Mutations of a nanobody against a Paenibacillus cofactor biosynthesis domain protein

A tryptophan on a helix near the C-terminus was the most distinctive residue of the site, which also took in neighbouring helices, strands and loops. The target was a dinitrogenase iron-molybdenum cofactor biosynthesis domain-containing protein from Paenibacillus, possibly a single domain of it, and the binder was a 123-residue nanobody. Nothing was measured: all structures and outcomes came from computational prediction.

Target sequence: MRIAFASIDGRHIDGHFGLCTAFSIFELKGGRYRWLESRSVAERQDEAEHDCRMETRVQLIGDCTLLFVCSIGGEAEKRLRQEGIMTLKTESEAEIIPQLDRLLSLMKGDAPLWLLQALRRADKNK

Starting nanobody: QVQLVESGGGLVQAGGSLRLSCAASGRTSNTAAMGWFRQAPGKERESVAAIIVFFGLTHYADSVKGRFTISRDNSKNTVYLQMNSLKPEDTAVYYCAADVRSFTFSADDVDYWGQGTQVTVSS

Structure prediction before any mutation:
């Protein structure tokens, strides 16, 4: 299962989905997590197209099932949900690693329905 | 199934404070997000505050930021809304809500609603 974080510094969730310049990607496998890569958003000179900027970011994280952001518009959230990506919003810059630790803790117990759905979607994408 | 019971509503003067409580019961282990919506007369139901249950991540409507605080007691499956510096505009029926399948916390995605509690802020 792959998880995206809107993050420039690779440590904090710090971005609005439509404006962030980088995503930090982690993989959960075998009761562990590991960092995979930082994915930079390619600079597009046509910033008048809101849908192009949204679609570029959606495709960039299309292999993920969870996305952590500080903020996201309703249209972008709906578009991500169509791709099987659940979005989690936070008001403050939360650290990435504690979220991964909590997610691993959930996977060791009785997994909630939303997590079972995310795991099923990850299997379908592989 | 999840059942939600609100308490703590009432009448308060402008500038005052109230604390709402929402006790969740039933199959609460599947809850992804909990929080509060409100509906004023003649207006659409709007999200006020939400907490992502397991992660403890919170978000607020712009109109209540800095005045309202959402919190959760993990041991009691209870979510609280501390409302400070209340304004007449905050007058509404407040609904506890639980989202099981997503974290969006939009009215269309909420799986369970409480019965609502009236909050009235007089000037």
């Amino acid at each position: 299962m792959r998880i995206a974080f809107a993050s420039i510094d690779g440590r904090h969730i710090d971005g609005h989905f439509g404006l962030c310049t980088a995503f930090s990607i982690f993989e959960l496998k075998g009761g562990r997590y590991r960092w995979l890569e930082s994915r930079s958003v390619a600079e597009r000179q046509d910033e008048a197209e809101h849908d192009c900027r949204m679609e570029t970011r959606v495709q960039l994280i299309g292999d993920c099932t969870l996305l952590f952001v500080c903020s996201i518009g309703g249209e972008a959230e709906k578009r991500l949900r169509q791709e099987g990506i659940m979005t989690l919003k936070t008001e403050s810059e939360a650290e990435i690693i504690p979220q991964l630790d909590r997610l691993l803790s959930l996977m060791k117990g009785d997994a909630p329905l939303w997590l079972l759905q995310a795991l099923r979607r990850a299997d379908k994408n592989k | 199934q999840v059942q939600l019971v609100e308490s703590g509503g009432g009448l308060v003067q402008a500038g005052g404070s109230l604390r709402l409580s929402c006790a969740a019961s039933g199959r609460t282990s599947n809850t992804a997000a909990m929080g509060w919506f409100r509906q004023a007369p003649g207006k659409e139901r709007e999200s006020v505050a939400a907490i992502i249950v397991f992660f403890g991540l919170t978000h607020y409507a712009d109109s209540v930021k800095g005045r309202f605080t959402i919190s959760r007691d993990n041991s009691k499956n209870t979510v609280y809304l501390q409302m400070n510096s209340l304004k007449p505009e905050d007058t509404a029926v407040y609904y506890c809500a639980a989202d099981v399948r997503s974290f969006t916390f939009s009215a269309d995605d909420v799986d369970y609603w409480g019965q609502g509690t009236q909050v009235t802020v007089s000037s």

Residues were numbered sequentially along each chain, not by an antibody scheme. The starting nanobody met the tryptophan, target Trp114, with Phe55 of CDR2 and Phe103 of CDR3. Each mutant was made from, and compared with, the best design up to that point, called the parent sequence.

With H59G, predicted binding went down sharply. In the parent, CDR2 residue His59 rested against Glu91 in a target loop, whereas the mutant could not be placed reliably on the target. Glycine removed the contacting side chain and may also have made the CDR2 backbone too flexible.

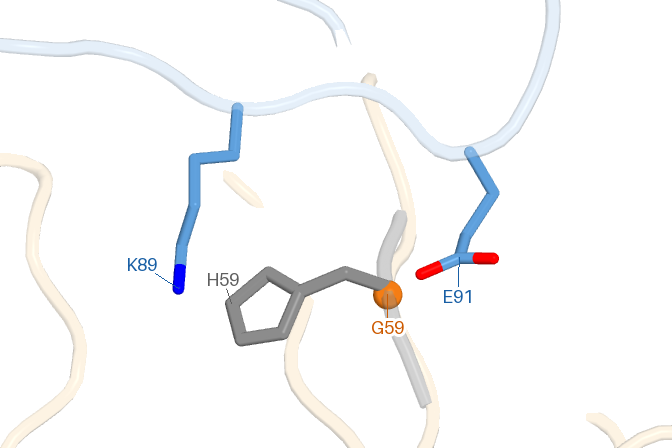
H59G, overlaid on the parent's pose, near target Lys89 and Glu91, with the old side chain gray, the new one orange and target residues blue, as in all close-ups. Throughout, dashed lines are the polar contacts of just the one model drawn; a bond that most other predictions lack is treated as absent in the text.

Modelled binding after F55Y deteriorated greatly. Binder Phe55 had sat among target Phe68, Leu88, Gln99, Arg102, Leu103 and Trp114, with its backbone hydrogen-bonded to Arg102. The tyrosine mutant had no dependable binding mode, suggesting that this largely nonpolar pocket lacked room or a partner for a hydroxyl group.

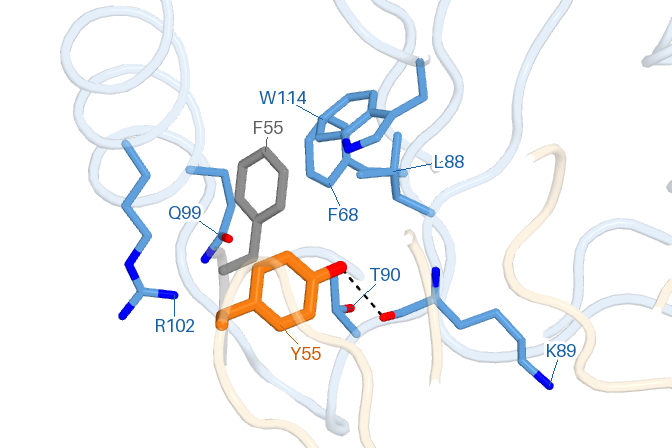
F55Y with target Phe68, Leu88, Arg102, Trp114 and nearby residues.

Provided L57I was present, the binder's hold was predicted to tighten. In CDR2, Leu57 had touched target Phe68 and Thr90, while isoleucine kept only Thr90. Binder His59 gained a hydrogen bond to the backbone of target Lys89, and target Glu91 lost its backbone hydrogen bond with Thr58 and its salt bridge with framework Lys65. The branched side chain may have shifted how CDR2 met the target, although these exchanges did not clearly explain a net gain. L57I was carried forward.

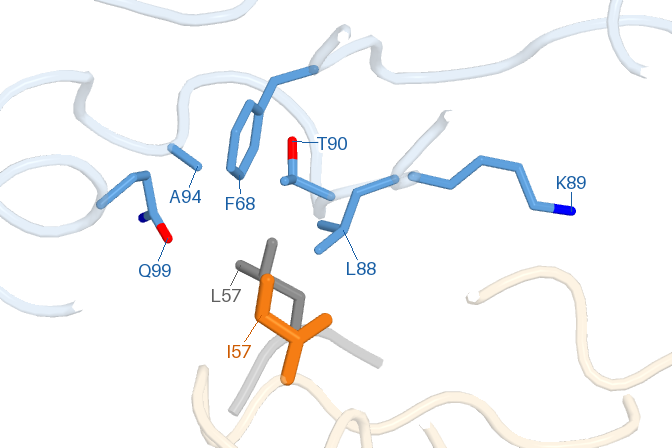
L57I with target Phe68, Leu88, Lys89 and Thr90 among the residues drawn.

Taken alone, the F103Y mutant was expected to bind far less tightly than the parent sequence. Phe103 of CDR3 had covered target Met86, Leu88 and Trp114, and with tyrosine the model settled on no clear complex. A hydroxyl was probably costly to bury against these hydrophobic side chains.

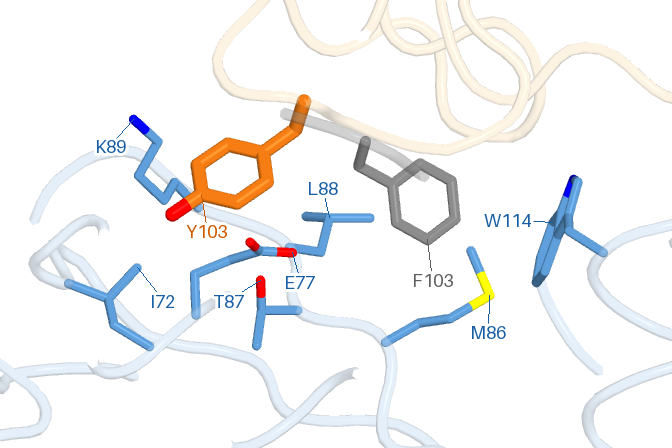
F103Y, overlaid on the parent's pose, with target Met86, Leu88, Trp114 and their neighbours.

When S29F was introduced, computed binding improved. Ser29 of CDR1 had only grazed target Pro112, but phenylalanine lay along the loop formed by Asp110, Ala111 and Pro112. Aromatic rings stack well on proline, and the extra buried surface plausibly accounted for the gain. S29F joined the parent sequence.

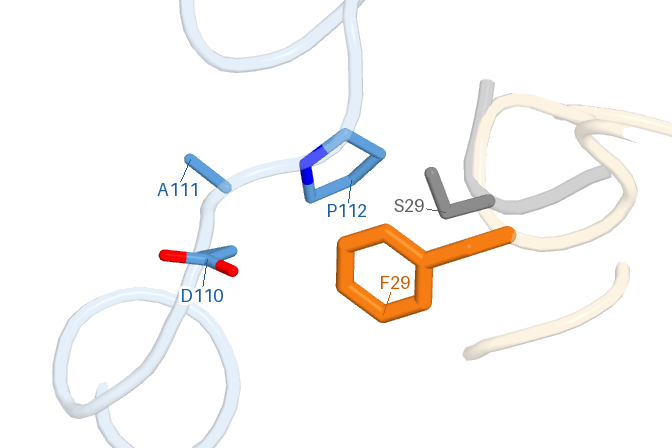
S29F beside target Asp110, Ala111 and Pro112.

N30D probably impaired binding severely, according to the model. Asn30 of CDR1 had touched target Leu113 and hydrogen-bonded to its backbone, and the mutant's position on the target was uncertain. Aspartate has nearly the same shape but cannot donate a side-chain hydrogen bond, so losing that donor, or burying a charge beside leucine, may have been responsible.

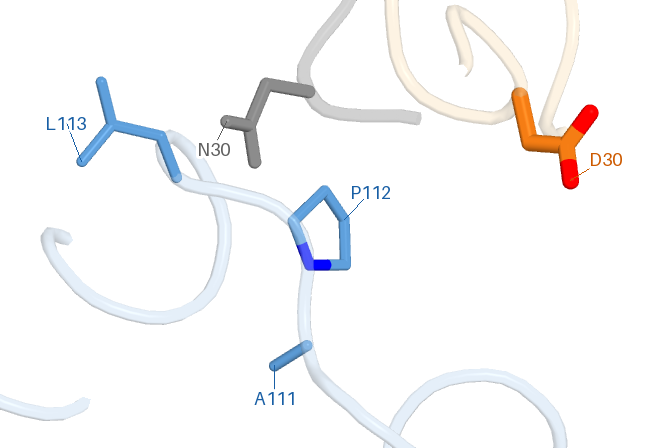
N30D, overlaid on the parent's pose, near target Ala111, Pro112 and Leu113.

For F55E, predicted binding fell steeply. In this parent, binder Phe55 contacted target Phe68, Leu88, Arg102, Leu103 and Trp114, and glutamate left no trustworthy complex. Any attraction to Arg102 was presumably outweighed by the loss of the ring and the cost of stripping water from a carboxylate.

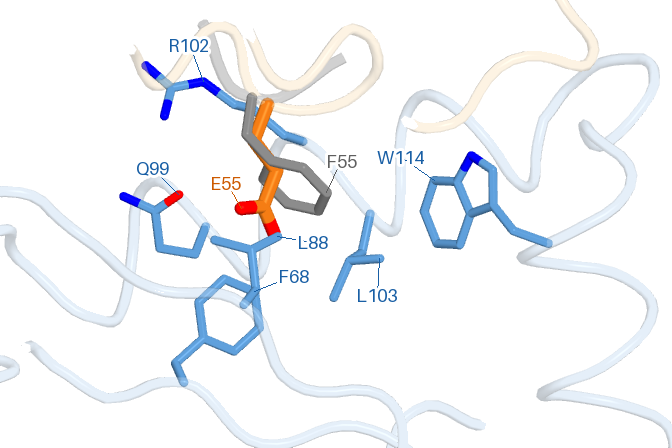
F55E, overlaid on the parent's pose, among target Phe68, Leu88, Arg102, Leu103 and Trp114.

Binding after the reversion I57L deteriorated markedly in the prediction. Binder Ile57 now touched target Leu88 and Thr90, whereas leucine touched Phe68 and Thr90, and the hydrogen bond from binder His59 to the Lys89 backbone disappeared. That bond had come and gone with isoleucine, and may have underlain its advantage in this background.

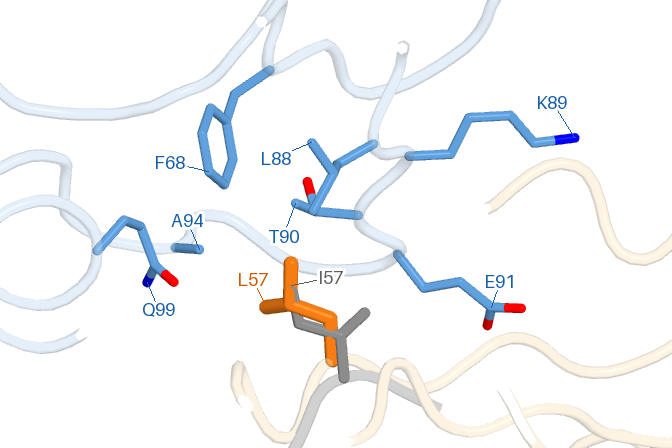
I57L with target Phe68, Leu88, Lys89, Thr90 and surrounding residues.

With F55T in place, the modelled hold loosened. Binder Thr55 gave up the pocket that phenylalanine had filled, instead touching target Thr90 and hydrogen-bonding to the Lys89 backbone. Binder Phe54 left target Pro112 and took up Phe68, Leu88 and Arg102, while binder Asn30 and Ile52 lost their packing against Leu113 and Leu88, respectively. The adjacent ring thus seemed to stand in for the missing one, but at a cost elsewhere.

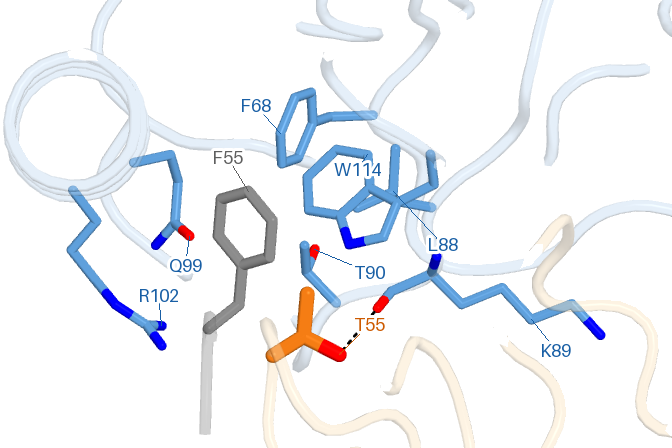
F55T with target Phe68, Leu88, Lys89, Thr90, Arg102 and Trp114 among those shown.

On its own, the V100L mutant was predicted to bind much more weakly than the parent sequence. Val100 of CDR3 had made only glancing contact with target Leu113 and Trp114, yet leucine prevented a reliable placement. Such slight contacts did not explain the loss; the longer side chain may have disturbed the shape of CDR3.

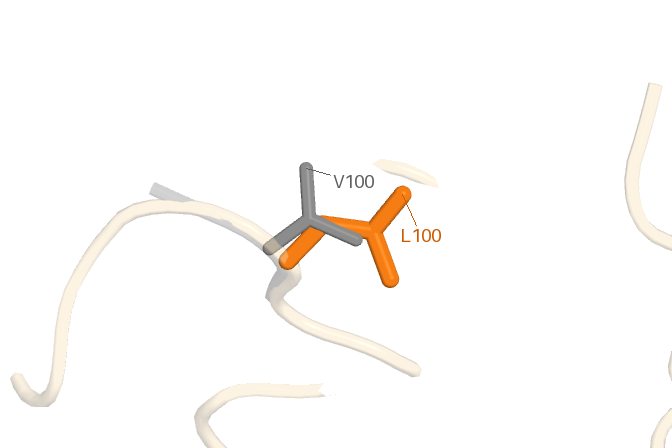
V100L, with no target residue close enough to be drawn.

Once A32E was introduced, computed binding weakened greatly. Ala32 of CDR1 had fitted against target Trp114, and no well-defined complex emerged with glutamate. A long, charged side chain was probably a poor match for a space where a methyl group had met the indole ring.

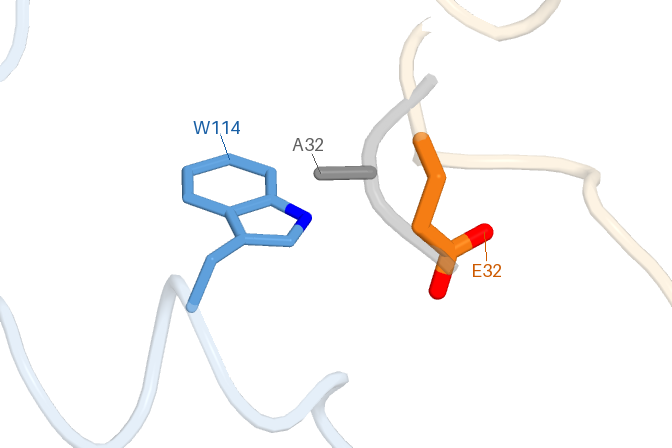
A32E next to target Trp114.

F55L was likely, by prediction, to impair binding heavily. The contacts of binder Phe55 with target Phe68, Leu88, Arg102, Leu103 and Trp114 gave way to an unresolved binding mode. Because leucine is also nonpolar, hydrophobicity alone appeared insufficient, and the pocket seemed to need the size and flatness of a phenyl ring.

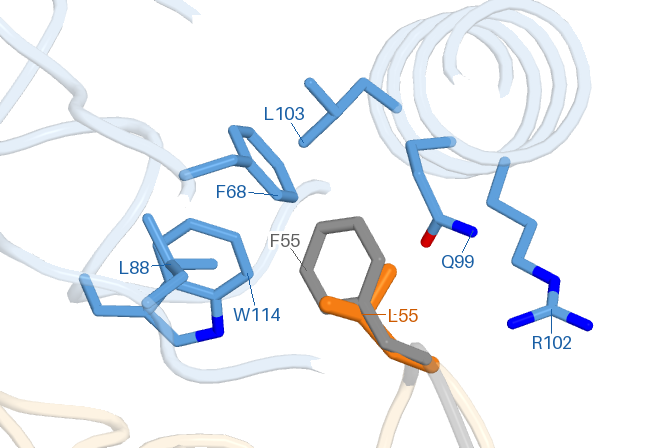
F55L among target Phe68, Leu88, Gln99, Arg102, Leu103 and Trp114.

With T31I, predicted binding went up. Thr31 of CDR1 had brushed target Trp114, and isoleucine made no persistent contact with the target. Elsewhere, binder Thr104 gained a hydrogen bond to target Glu77, and binder Ile52 eased away from Leu88. The benefit was therefore probably indirect, perhaps arising through loop conformation. T31I was retained.

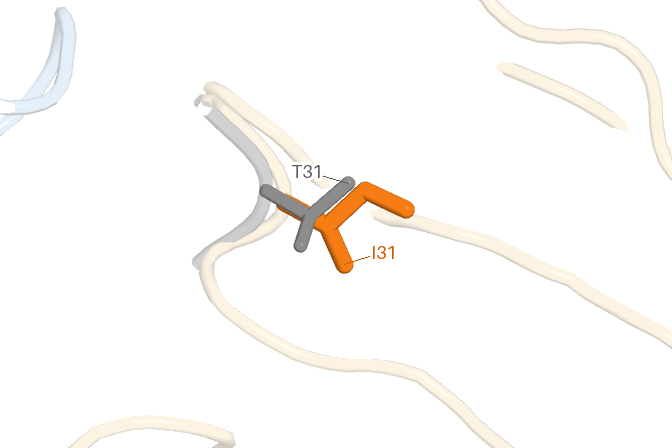
T31I, with no target residue near enough to appear.

Modelled binding after I52G deteriorated drastically. Although Ile52 of CDR2 now only skimmed target Leu88, the glycine mutant could not be docked with any certainty. The lost contact seemed too small to be the cause, and this side chain may instead have supported the loop bearing Phe54 and Phe55.

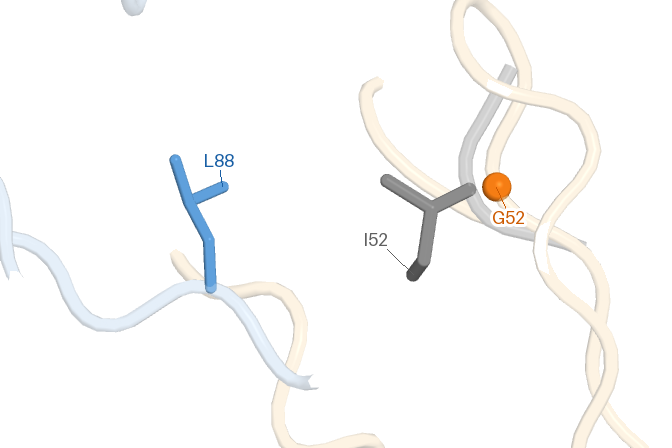
I52G near target Leu88.

Provided I57E was present, the hold was expected to loosen greatly. Binder Ile57 had leaned on target Thr90, and glutamate yielded no credible arrangement of the two proteins. It replaced a nonpolar contact with a negative charge, which nearby target Glu91 may also have repelled.

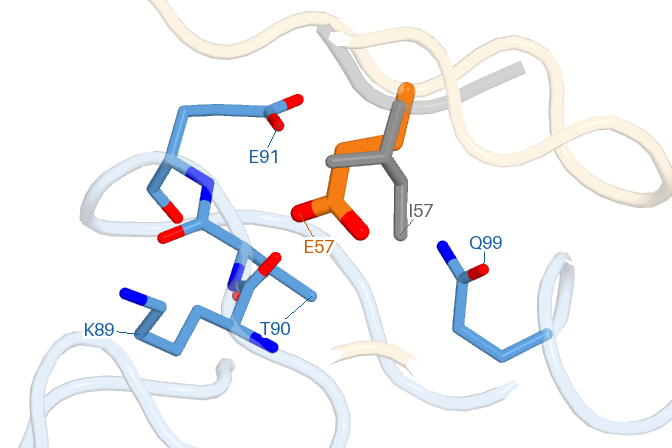
I57E, overlaid on the parent's pose, with target Lys89, Thr90, Glu91 and Gln99.

Taken alone, the D109L mutant might well bind more tightly than the parent sequence, the model indicated. Asp109 of CDR3 had formed a salt bridge with target Arg81 but also lay close to the like-charged Glu77. Leucine gave up the bridge and rested against Arg81, whose side chain has a long nonpolar stretch. Relief of the repulsion, together with this packing, probably outweighed the lost ion pair. D109L was kept.

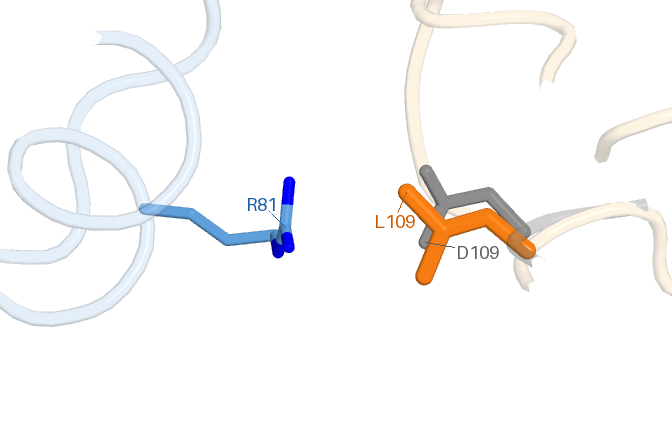
D109L beside target Arg81.

When I52L and I57L were introduced together, predicted binding improved. In CDR2, Leu52 made firm contact with target Leu88, which isoleucine had hardly reached, and Leu57 added target Phe68 and Gln99 to the contact with Thr90. Binder Phe55 regained Gln99, Tyr60 met Glu91, and the backbone hydrogen bond between Thr58 and Glu91 returned, while that between His59 and Lys89 was lost. Neither mutation could be credited separately. Since I57L alone had been strongly unfavorable in an earlier parent, its effect apparently depended on Leu52, on the intervening mutations, or on both. The pair was retained.

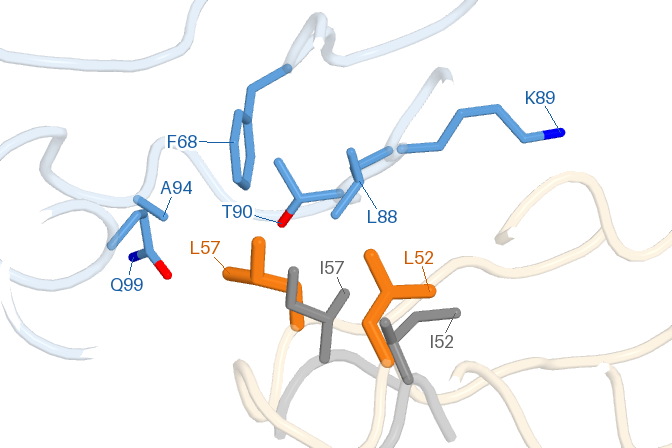
I52L and I57L with target Phe68, Leu88, Thr90, Gln99 and adjacent residues.

This double mutant was the best design overall, differing from the start by S29F, T31I, I52L and D109L, with position 57 back at leucine. Its interface was modelled with confidence, and its predicted binding was far better than that of the starting nanobody.

Final nanobody: QVQLVESGGGLVQAGGSLRLSCAASGRTFNIAAMGWFRQAPGKERESVAAILVFFGLTHYADSVKGRFTISRDNSKNTVYLQMNSLKPEDTAVYYCAADVRSFTFSADLVDYWGQGTQVTVSS

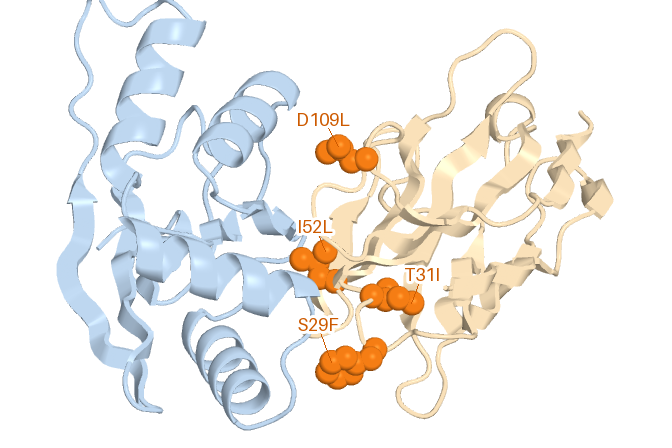
The final complex, with the target pale blue, the binder pale orange and side chains that differ from the start as orange spheres.

The predictions favored a hydrophobic core built on two binder phenylalanines: Phe55 in the pocket lined by target Phe68, Leu88, Leu103 and Trp114, and Phe103 over Met86, Leu88 and Trp114. In CDR1 they favored an aromatic ring at 29 against the Pro112 loop, asparagine at 30 for the Leu113 backbone, isoleucine at 31 away from the target, and a small residue at 32 beside Trp114. In CDR2 they favored histidine at 59 next to target Glu91 and aliphatic side chains at 52 and 57, best chosen together. In CDR3 they preferred valine at 100, and leucine over aspartate at 109, where target Arg81 and Glu77 lay close together. They argued against tyrosine at either core position, smaller residues at 55, glycine at 52 or 59, and acidic side chains at 30, 32, 55 or 57.